The target was 4-hydroxy-4-methyl-2-oxoglutarate aldolase from Marinococcus.

Target sequence: MGRTADICDEYGNEVFVANEPFLSHGPARSFEGPIETVRVFEDNVLVEQALGDIPAGSILVVDGGGSSRRALLGDNLAEIAVNRGLAGIIVNGAIRDSDELREMDVRVFSRFTNPRKSVKEGRGERSIPVDFADVTWTPGDYVYADSDGIVLLPAKS

Starting nanobody, numbered sequentially like the target: QVQLVESGGGLVQAGDSLRVSCAGSGFAFFVRPMGWFRQAPGKEREFVASIWPDGDTNYADSVRGRFTISRDNAESMMYLQMNSLKPEDTAVYYCAAAKLWNIALTSLEDVEYWGQGTQVTVSS

Predicted complex (target, then binder):
């Protein structure tokens, strides 16, 4: 279990804190791992692709543009993460099926919930730096998340 | 009050195994690469093995396949299992903590904190 407060005390401004509230879904209160990224807008085809092919132990960071209007992930996609041993999912956007997620062995943080599903047009980009919550999320960076928030530790440049 | 405290050293015969341990306190052990260095009499301190927070490892060529480094982040412990020991492995073994979370700890300049060392002596 990582301790985000201890990291911040030790390294100060060399680490980055996501400065937005996130809703926590699932039973575990903490997770950690290297990140992989997608950038989408109300379209979850690339979210499903990434869940299906990123390494076990990874955290998927989904920049959904902060849209609250359509869910990028529900219980079916979360089940992919469980089956593939992913460490967690962080969504700058909405998710659905929160009651189902609460009973799954998964950790999902999201800005919003919304019952409407995304479109499936396949738009977006993967494996690129994304910016939200005052943080740039670059593939390969390492994240610790717990009840106090999310801390990003940059990888070697 | 950073402390790295090694234990488990001793005198063994060639071919034997030995496990040394390092207890870390006073810093965020779980985020730092950790490692073992050694210094034989009359020699410079040299890299032995290191381990990333996620468990990925690096070994000096002279110990690869014989030594295994491991860590327990919850207990702030690091270990070195040394098998098939040779007289050439005789040295003081030092626990080391890296300066930053993202440095492969393979050289002396990467080290921020050192332990006091534990003696390992391998007789023929």
């Amino acid at each position: 279990m990582g301790r985000t407060a201890d990291i911040c005390d030790e390294y100060g401004n060399e680490v980055f804190v996501a400065n937005e509230p996130f809703l926590s879904h699932g039973p575990a209160r903490s997770f950690e791992g290297p990140i992989e990224t997608v950038r989408v807008f109300e379209d979850n085809v690339l979210v499903e692709q990434a869940l299906g092919d990123i390494p076990a132990g990874s955290i998927l960071v989904v920049d959904g543009g902060g849209s609250s209007r359509r869910a990028l992930l529900g219980d079916n996609l979360a089940e992919i993460a469980v089956n593939r041993g992913l460490a967690g999912i962080i969504v700058n956007g909405a998710i659905r099926d929160s009651d189902e997620l609460r009973e799954m062995d998964v950790r999902v943080f999201s800005r919003f919930t919304n019952p409407r599903k995304s479109v499936k047009e396949g738009r977006g980009e993967r494996s690129i730096p994304v910016d939200f919550a005052d943080v740039t999320w670059t593939p390969g960076d390492y994240v610790y998340a717990d009840s106090d928030g999310i801390v990003l530790l940059p990888a070697k440049s | 009050q950073v402390q790295l405290v090694e234990s488990g050293g001793g005198l063994v015969q060639a071919g034997d195994s030995l496990r040394v341990s390092c207890a870390g306190s006073g810093f965020a052990f779980f985020v730092r690469p950790m490692g073992w260095f050694r210094q034989a009499p009359g020699k410079e301190r040299e890299f032995v093995a290191s381990i990333w927070p996620d468990g990925d490892t690096n070994y000096a060529d002279s110990v690869r396949g014989r030594f295994t480094i491991s860590r327990d982040n919850a207990e702030s412990m690091m270990y070195l299992q040394m098998n098939s020991l040779k007289p050439e492995d005789t040295a003081v073994y030092y626990c080391a903590a890296a300066k930053l979370w993202n440095i492969a700890l393979t050289s002396l300049e990467d080290v921020e904190y050192w332990g006091q060392g534990t003696q390992v002596t391998v007789s023929s």

All structures and binding effects described here were computed, and none was measured.

## Step 1: W101V

Binder Trp101, in CDR3, lay against target Tyr11, Glu14, Val15, Leu153 and Pro154 and hydrogen-bonded to the Pro154 backbone. With W101V, computed binding went down sharply, and the starting design was kept. The variant could not be placed reliably, probably because valine can neither span this surface nor replace the indole's hydrogen bond.

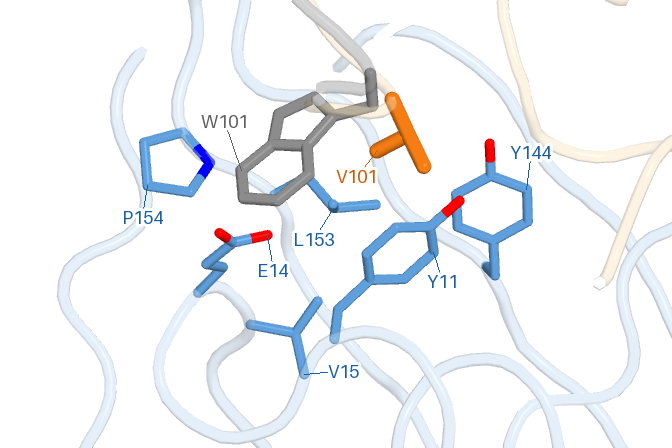
W101V near target Tyr11, Val15, Leu153 and Pro154, with the old side chain gray, the new one orange and target residues blue. Only one of the repeated predictions is pictured each time, with dashes for its possible hydrogen bonds; only those that persist from model to model count as bonds in the text.

## Step 2: F30L

F30L replaced a CDR1 ring that rested on target Arg3, Asp6, Ile7 and Tyr144. The substitution was predicted to be severely damaging and was dropped. No dependable binding geometry emerged. Leucine is also hydrophobic, so the ring's size and flat shape probably mattered.

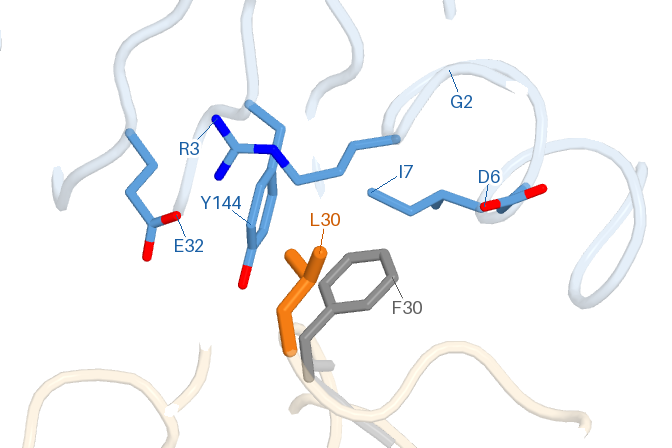
F30L beside target Arg3, Asp6, Ile7 and Tyr144.

## Step 3: V31Y+N102Y

Val31 in CDR1 only grazed target Tyr11, Tyr144 and Leu153, while Asn102 in CDR3 brushed target Pro154, Ala155 and Lys156. When both became tyrosine, predicted affinity decreased greatly, and the pair was discarded. The complex was uncertain. One or both rings may have lacked room.

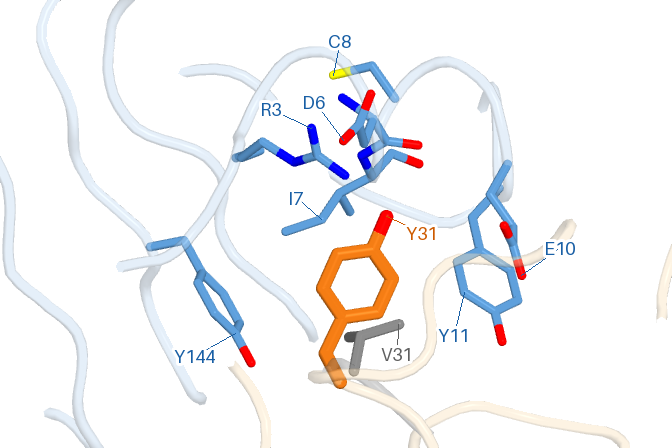
V31Y, overlaid on the earlier pose, near target Ile7, Tyr11 and Tyr144.

## Step 4: F27Y+V31I

This step altered two lightly engaged CDR1 residues: Phe27, next to target Glu10, and Val31, near target Tyr11, Tyr144 and Leu153. The variant was predicted to bind more weakly than the starting design and was set aside. Its placement was too uncertain for contacts to explain the loss.

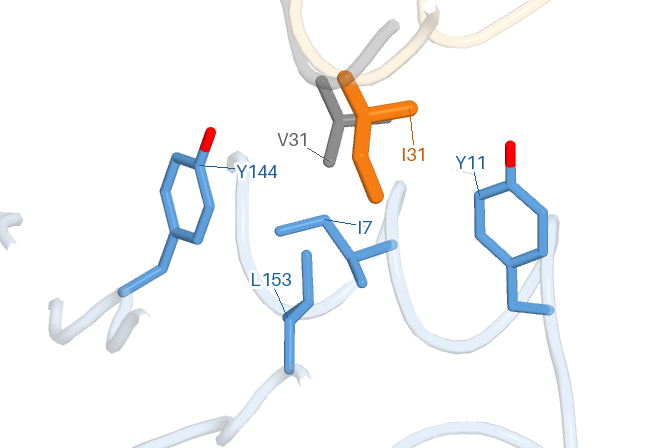
V31I among target Ile7, Tyr11, Tyr144 and Leu153.

## Step 5: V31I

V31I alone enlarged the side chain that skimmed target Tyr11, Tyr144 and Leu153. It was predicted to be tolerated, with essentially no change, and was not retained. Ile31 settled against target Ile7, Tyr11 and Leu153 without evident benefit. This suggested that the previous loss arose from F27Y or from the combination.

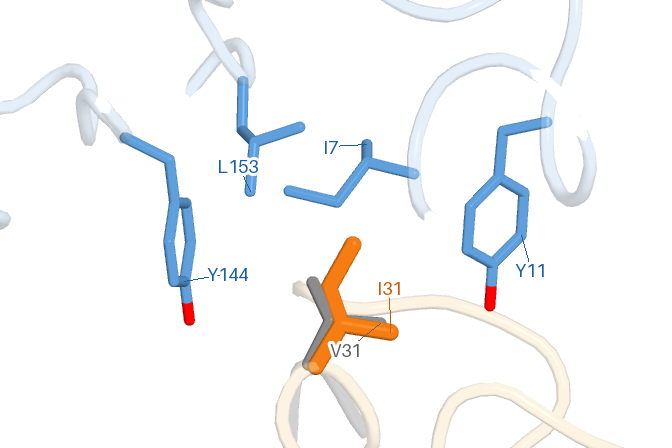
V31I with target Ile7, Tyr11, Tyr144 and Leu153.

## Step 6: P53F+L100K

Before these substitutions, Pro53 in CDR2 had no lasting target contact, and Leu100 in CDR3 leaned on target Tyr11. Computed binding went up, making this the best design so far. Phe53 reached target Tyr142, and Lys100 formed a salt bridge with target Glu14. Aromatic packing, charge pairing or both could have supplied the gain.

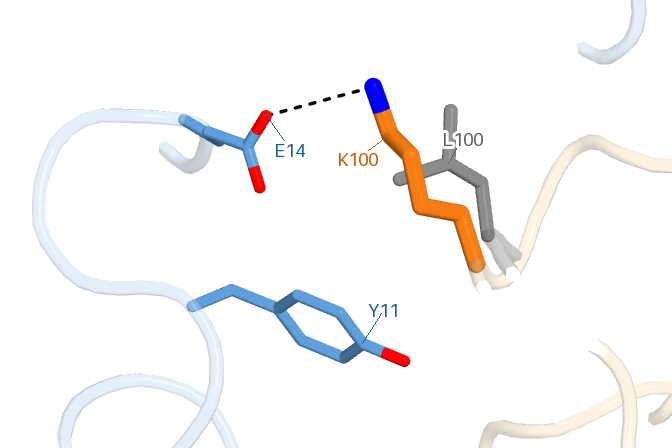
L100K beside target Tyr11 and Glu14.

## Step 7: V31L+W52F

These substitutions replaced binder Val31, which now rested on target Tyr144, and CDR2 Trp52, which had no stable target partner. Predicted affinity decreased, and neither was kept. Leu31 contacted target Ile7, Glu10, Tyr11 and Tyr144, Phe52 met target Lys156, and binder Lys100 gained contact with target Tyr11. However, binder Ala28 lost its backbone hydrogen bond to target Glu10, suggesting that the extra packing came with a shift in CDR1.

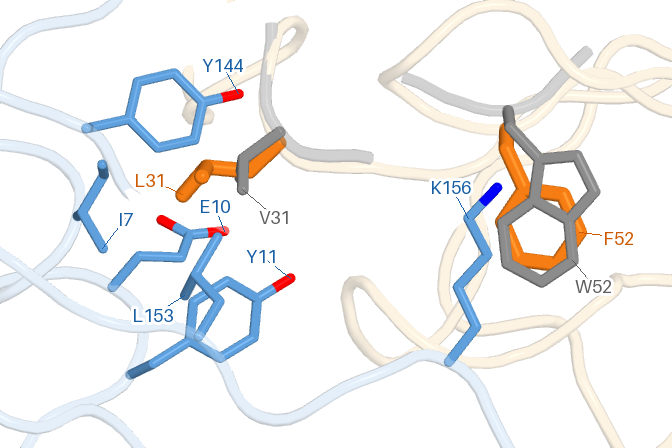
V31L+W52F with target Ile7, Glu10, Tyr11, Tyr144 and Lys156.

## Step 8: F53W+K100N

Binder Phe53 lay against target Tyr142, and binder Lys100 paired with target Glu14. Replacing both was predicted to be strongly damaging, so the step 6 design stood. Trp53 still touched Tyr142, Asn100 hydrogen-bonded to Glu14, and binder Ala28 and Val31 gained packing with target Glu10 and Tyr11, respectively. Trading a salt bridge for a neutral side chain's hydrogen bond may have been costly, although the larger ring could also have fitted poorly.

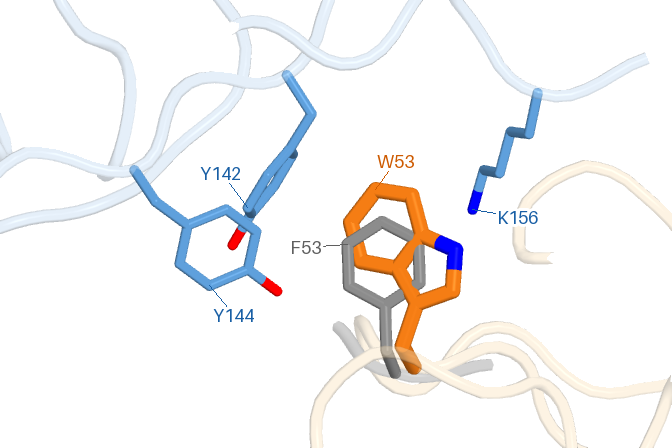
F53W near target Tyr142, Tyr144 and Lys156.

## Step 9: F30L+W52H

F30L removed the binder ring contacting target Arg3, Asp6, Ile7 and Tyr144, while W52H changed a CDR2 residue without persistent target contacts. Computed binding went down steeply, and the pair was rejected. No reliable complex was obtained. Given step 2, losing Phe30 could have been enough.

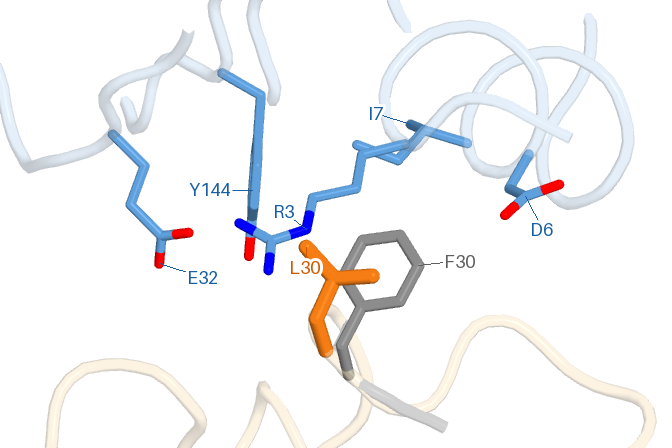
F30L among target Arg3, Asp6, Ile7 and Tyr144.

## Step 10: V31W+W52Q

Tryptophan replaced binder Val31, which touched target Tyr144, and glutamine replaced the unengaged binder Trp52. The variant was predicted to bind far more weakly and was not pursued. Its position on the target was unresolved. As with V31Y, crowding by a large ring was plausible, but neither aromatic substitution was tested alone.

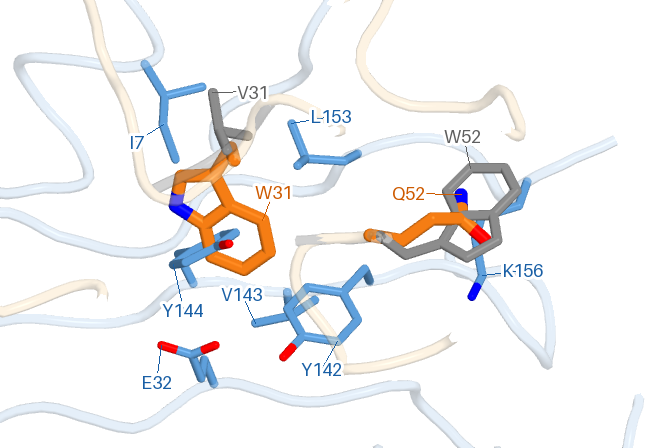
V31W+W52Q, overlaid on the earlier pose, near target Ile7, Tyr142, Tyr144, Leu153 and Lys156.

## Step 11: F27Y+F53R

Binder Phe27 made only glancing contact with target Glu10, whereas binder Phe53 sat against target Tyr142. On replacing both, predicted affinity decreased greatly, and the phenylalanines were kept. The modelled arrangement was unreliable. Arginine may have been a poor substitute for the ring at 53, and F27Y was already suspect from step 4.

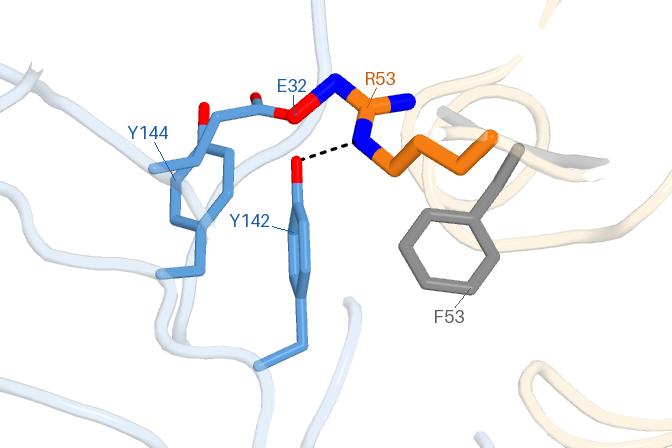
F53R near target Glu32, Tyr142 and Tyr144.

## Step 12: A28G+F30L

In CDR1, the Ala28 backbone hydrogen-bonded to target Glu10, and Phe30 covered target Arg3, Asp6, Ile7 and Tyr144. The double substitution was predicted to be highly damaging and was discarded. Like the other F30L variants, it had no well-defined placement. Glycine may also have loosened the loop, but its effect could not be separated.

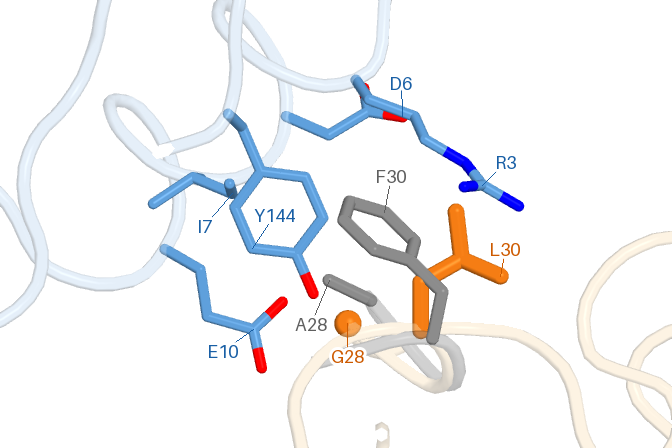
A28G+F30L, overlaid on the earlier pose, with target Arg3, Asp6, Ile7, Glu10 and Tyr144.

## Step 13: K100W+W101M

This step changed CDR3 Lys100, salt-bridged to target Glu14, and Trp101, which spanned target Tyr11, Glu14, Val15, Leu153 and Pro154. Computed binding went far down, leaving the step 6 design in place. Trp100 touched Glu14 without pairing charges, and Met101 kept most of the packing but lost the hydrogen bond to the Pro154 backbone. These losses apparently outweighed new contacts from binder Val31 to target Ile7 and Tyr11, and a backbone hydrogen bond between binder Asn102 and target Ser157.

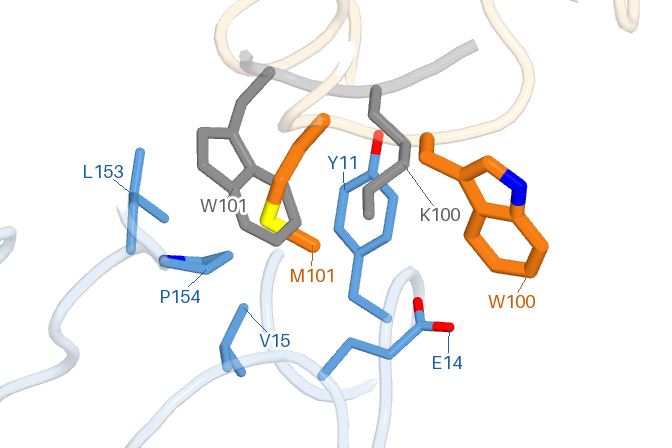
K100W+W101M with target Tyr11, Glu14, Val15, Leu153 and Pro154.

## Step 14: D110E

D110E lengthened an acidic CDR3 residue that had no consistent contact with the target. Predicted affinity stayed about level, and aspartate was retained. Glu110 also found no target partner, so preserving the charge away from the interface probably changed little.

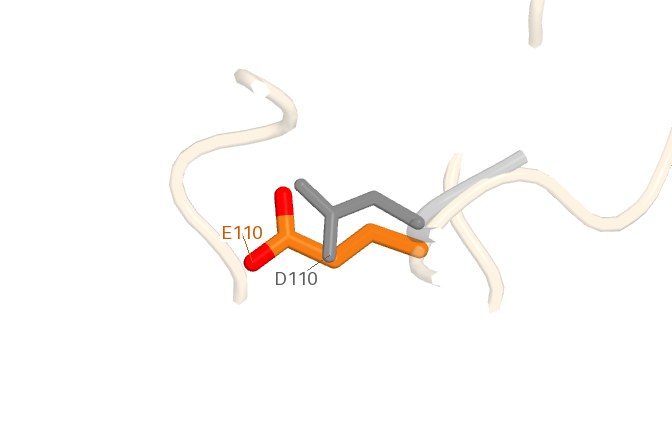
D110E, with no target residue near enough to draw.

## Step 15: A28R

A28R placed a long, positive side chain at the CDR1 position whose backbone bonded to target Glu10. The variant was predicted to bind much more weakly and was dropped. Arg28 formed salt bridges with target Asp6 and Asp9 and lay along Asp6 and Glu10, while binder Val31 gained contact with target Tyr11. The backbone hydrogen bond disappeared, however, suggesting that the loop's seating mattered more than added charge pairs.

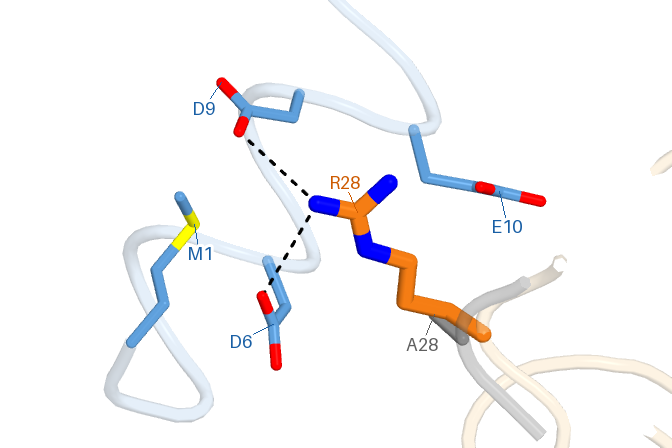
A28R beside target Asp6, Asp9 and Glu10.

## Step 16: A28V+D56S

Valine replaced binder Ala28, the backbone partner of target Glu10, and serine replaced CDR2 Asp56, which lacked regular target contact. The pair was predicted to be advantageous and gave the best design so far. Val28 kept the hydrogen bond and nestled against target Asp6 and Glu10. Binder Phe30 gained a backbone hydrogen bond to target Tyr144, and binder Val31 reached target Ile7 and Tyr11. Better CDR1 seating was a likely reason, although Ser56, still without a target partner, may have helped indirectly.

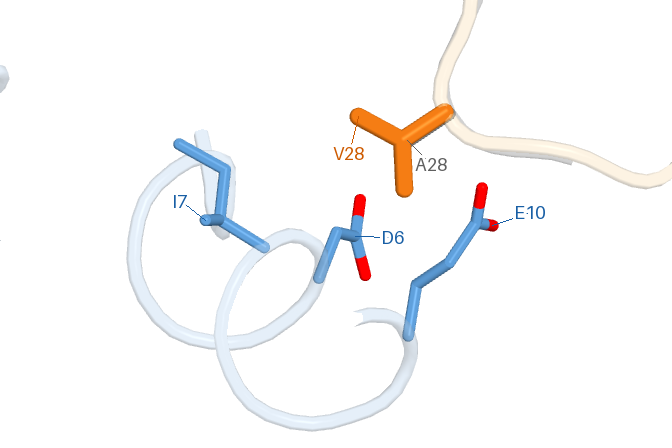
A28V beside target Asp6, Ile7 and Glu10.

## Step 17: K99R

K99R altered a CDR3 residue whose backbone hydrogen-bonded to target Tyr11. The variant was predicted to bind more tightly than the step 16 design and was adopted. Arg99 preserved that bond and added a salt bridge with target Glu14, probably through the longer reach of its guanidinium group. Binder Asn102 also gained a hydrogen bond to target Ser157, while binder Trp101 lost contact with Glu14.

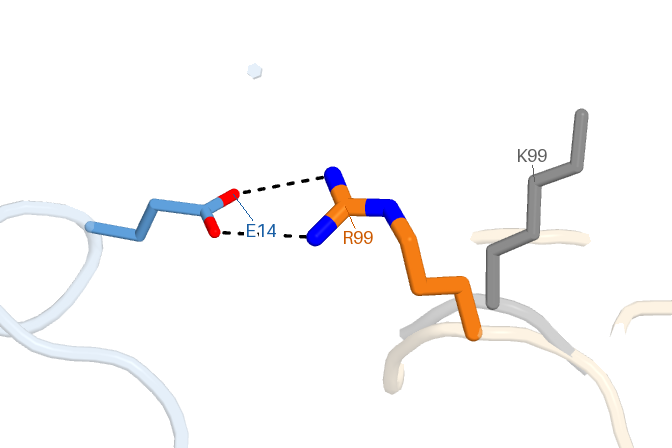
K99R beside target Glu14.

## Final design and target preferences

The best design overall carried A28V+P53F+D56S+K99R+L100K and was predicted to bind far more tightly than the starting nanobody, with a confidently modelled interface.

Final sequence: QVQLVESGGGLVQAGDSLRVSCAGSGFVFFVRPMGWFRQAPGKEREFVASIWFDGSTNYADSVRGRFTISRDNAESMMYLQMNSLKPEDTAVYYCAAARKWNIALTSLEDVEYWGQGTQVTVSS

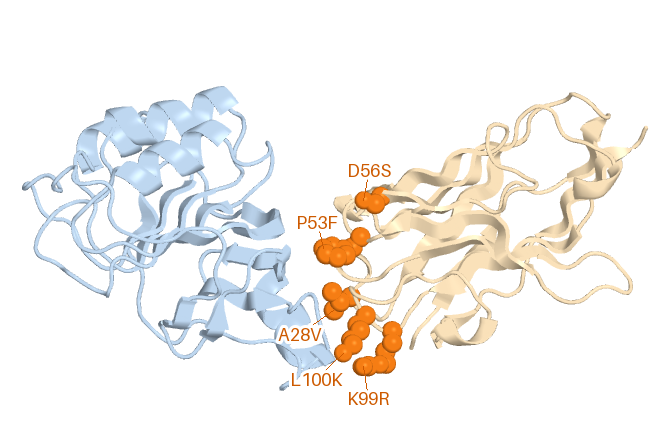
The final complex, with the target pale blue, the binder pale orange and side chains differing from the start as orange spheres.

The predictions favored two aromatic anchors on the binder: Phe30 against target Arg3, Ile7 and Tyr144, and Trp101 across target Tyr11, Val15, Leu153 and Pro154, with its hydrogen bond to the Pro154 backbone. Positive side chains complemented nearby acids, with binder Arg99 and Lys100 pairing with target Glu14 and the unvaried binder Arg32 with target Glu10. Compact hydrophobic residues suited binder positions 28 and 31, binder Phe53 met target Tyr142, and binder Asn102 hydrogen-bonded to target Ala155 and Ser157. Support for Val28, Phe53 and Lys100 came only from paired substitutions.

The predictions disfavored shrinking either anchor, placing arginine at 28 and, less certainly, introducing large rings at 31 or tyrosine at 27. Every variant replacing binder Trp52 also fared worse, though always alongside another change. Extra contacts alone did not ensure higher computed affinity, particularly when the backbone hydrogen bond from binder position 28 to target Glu10 was lost.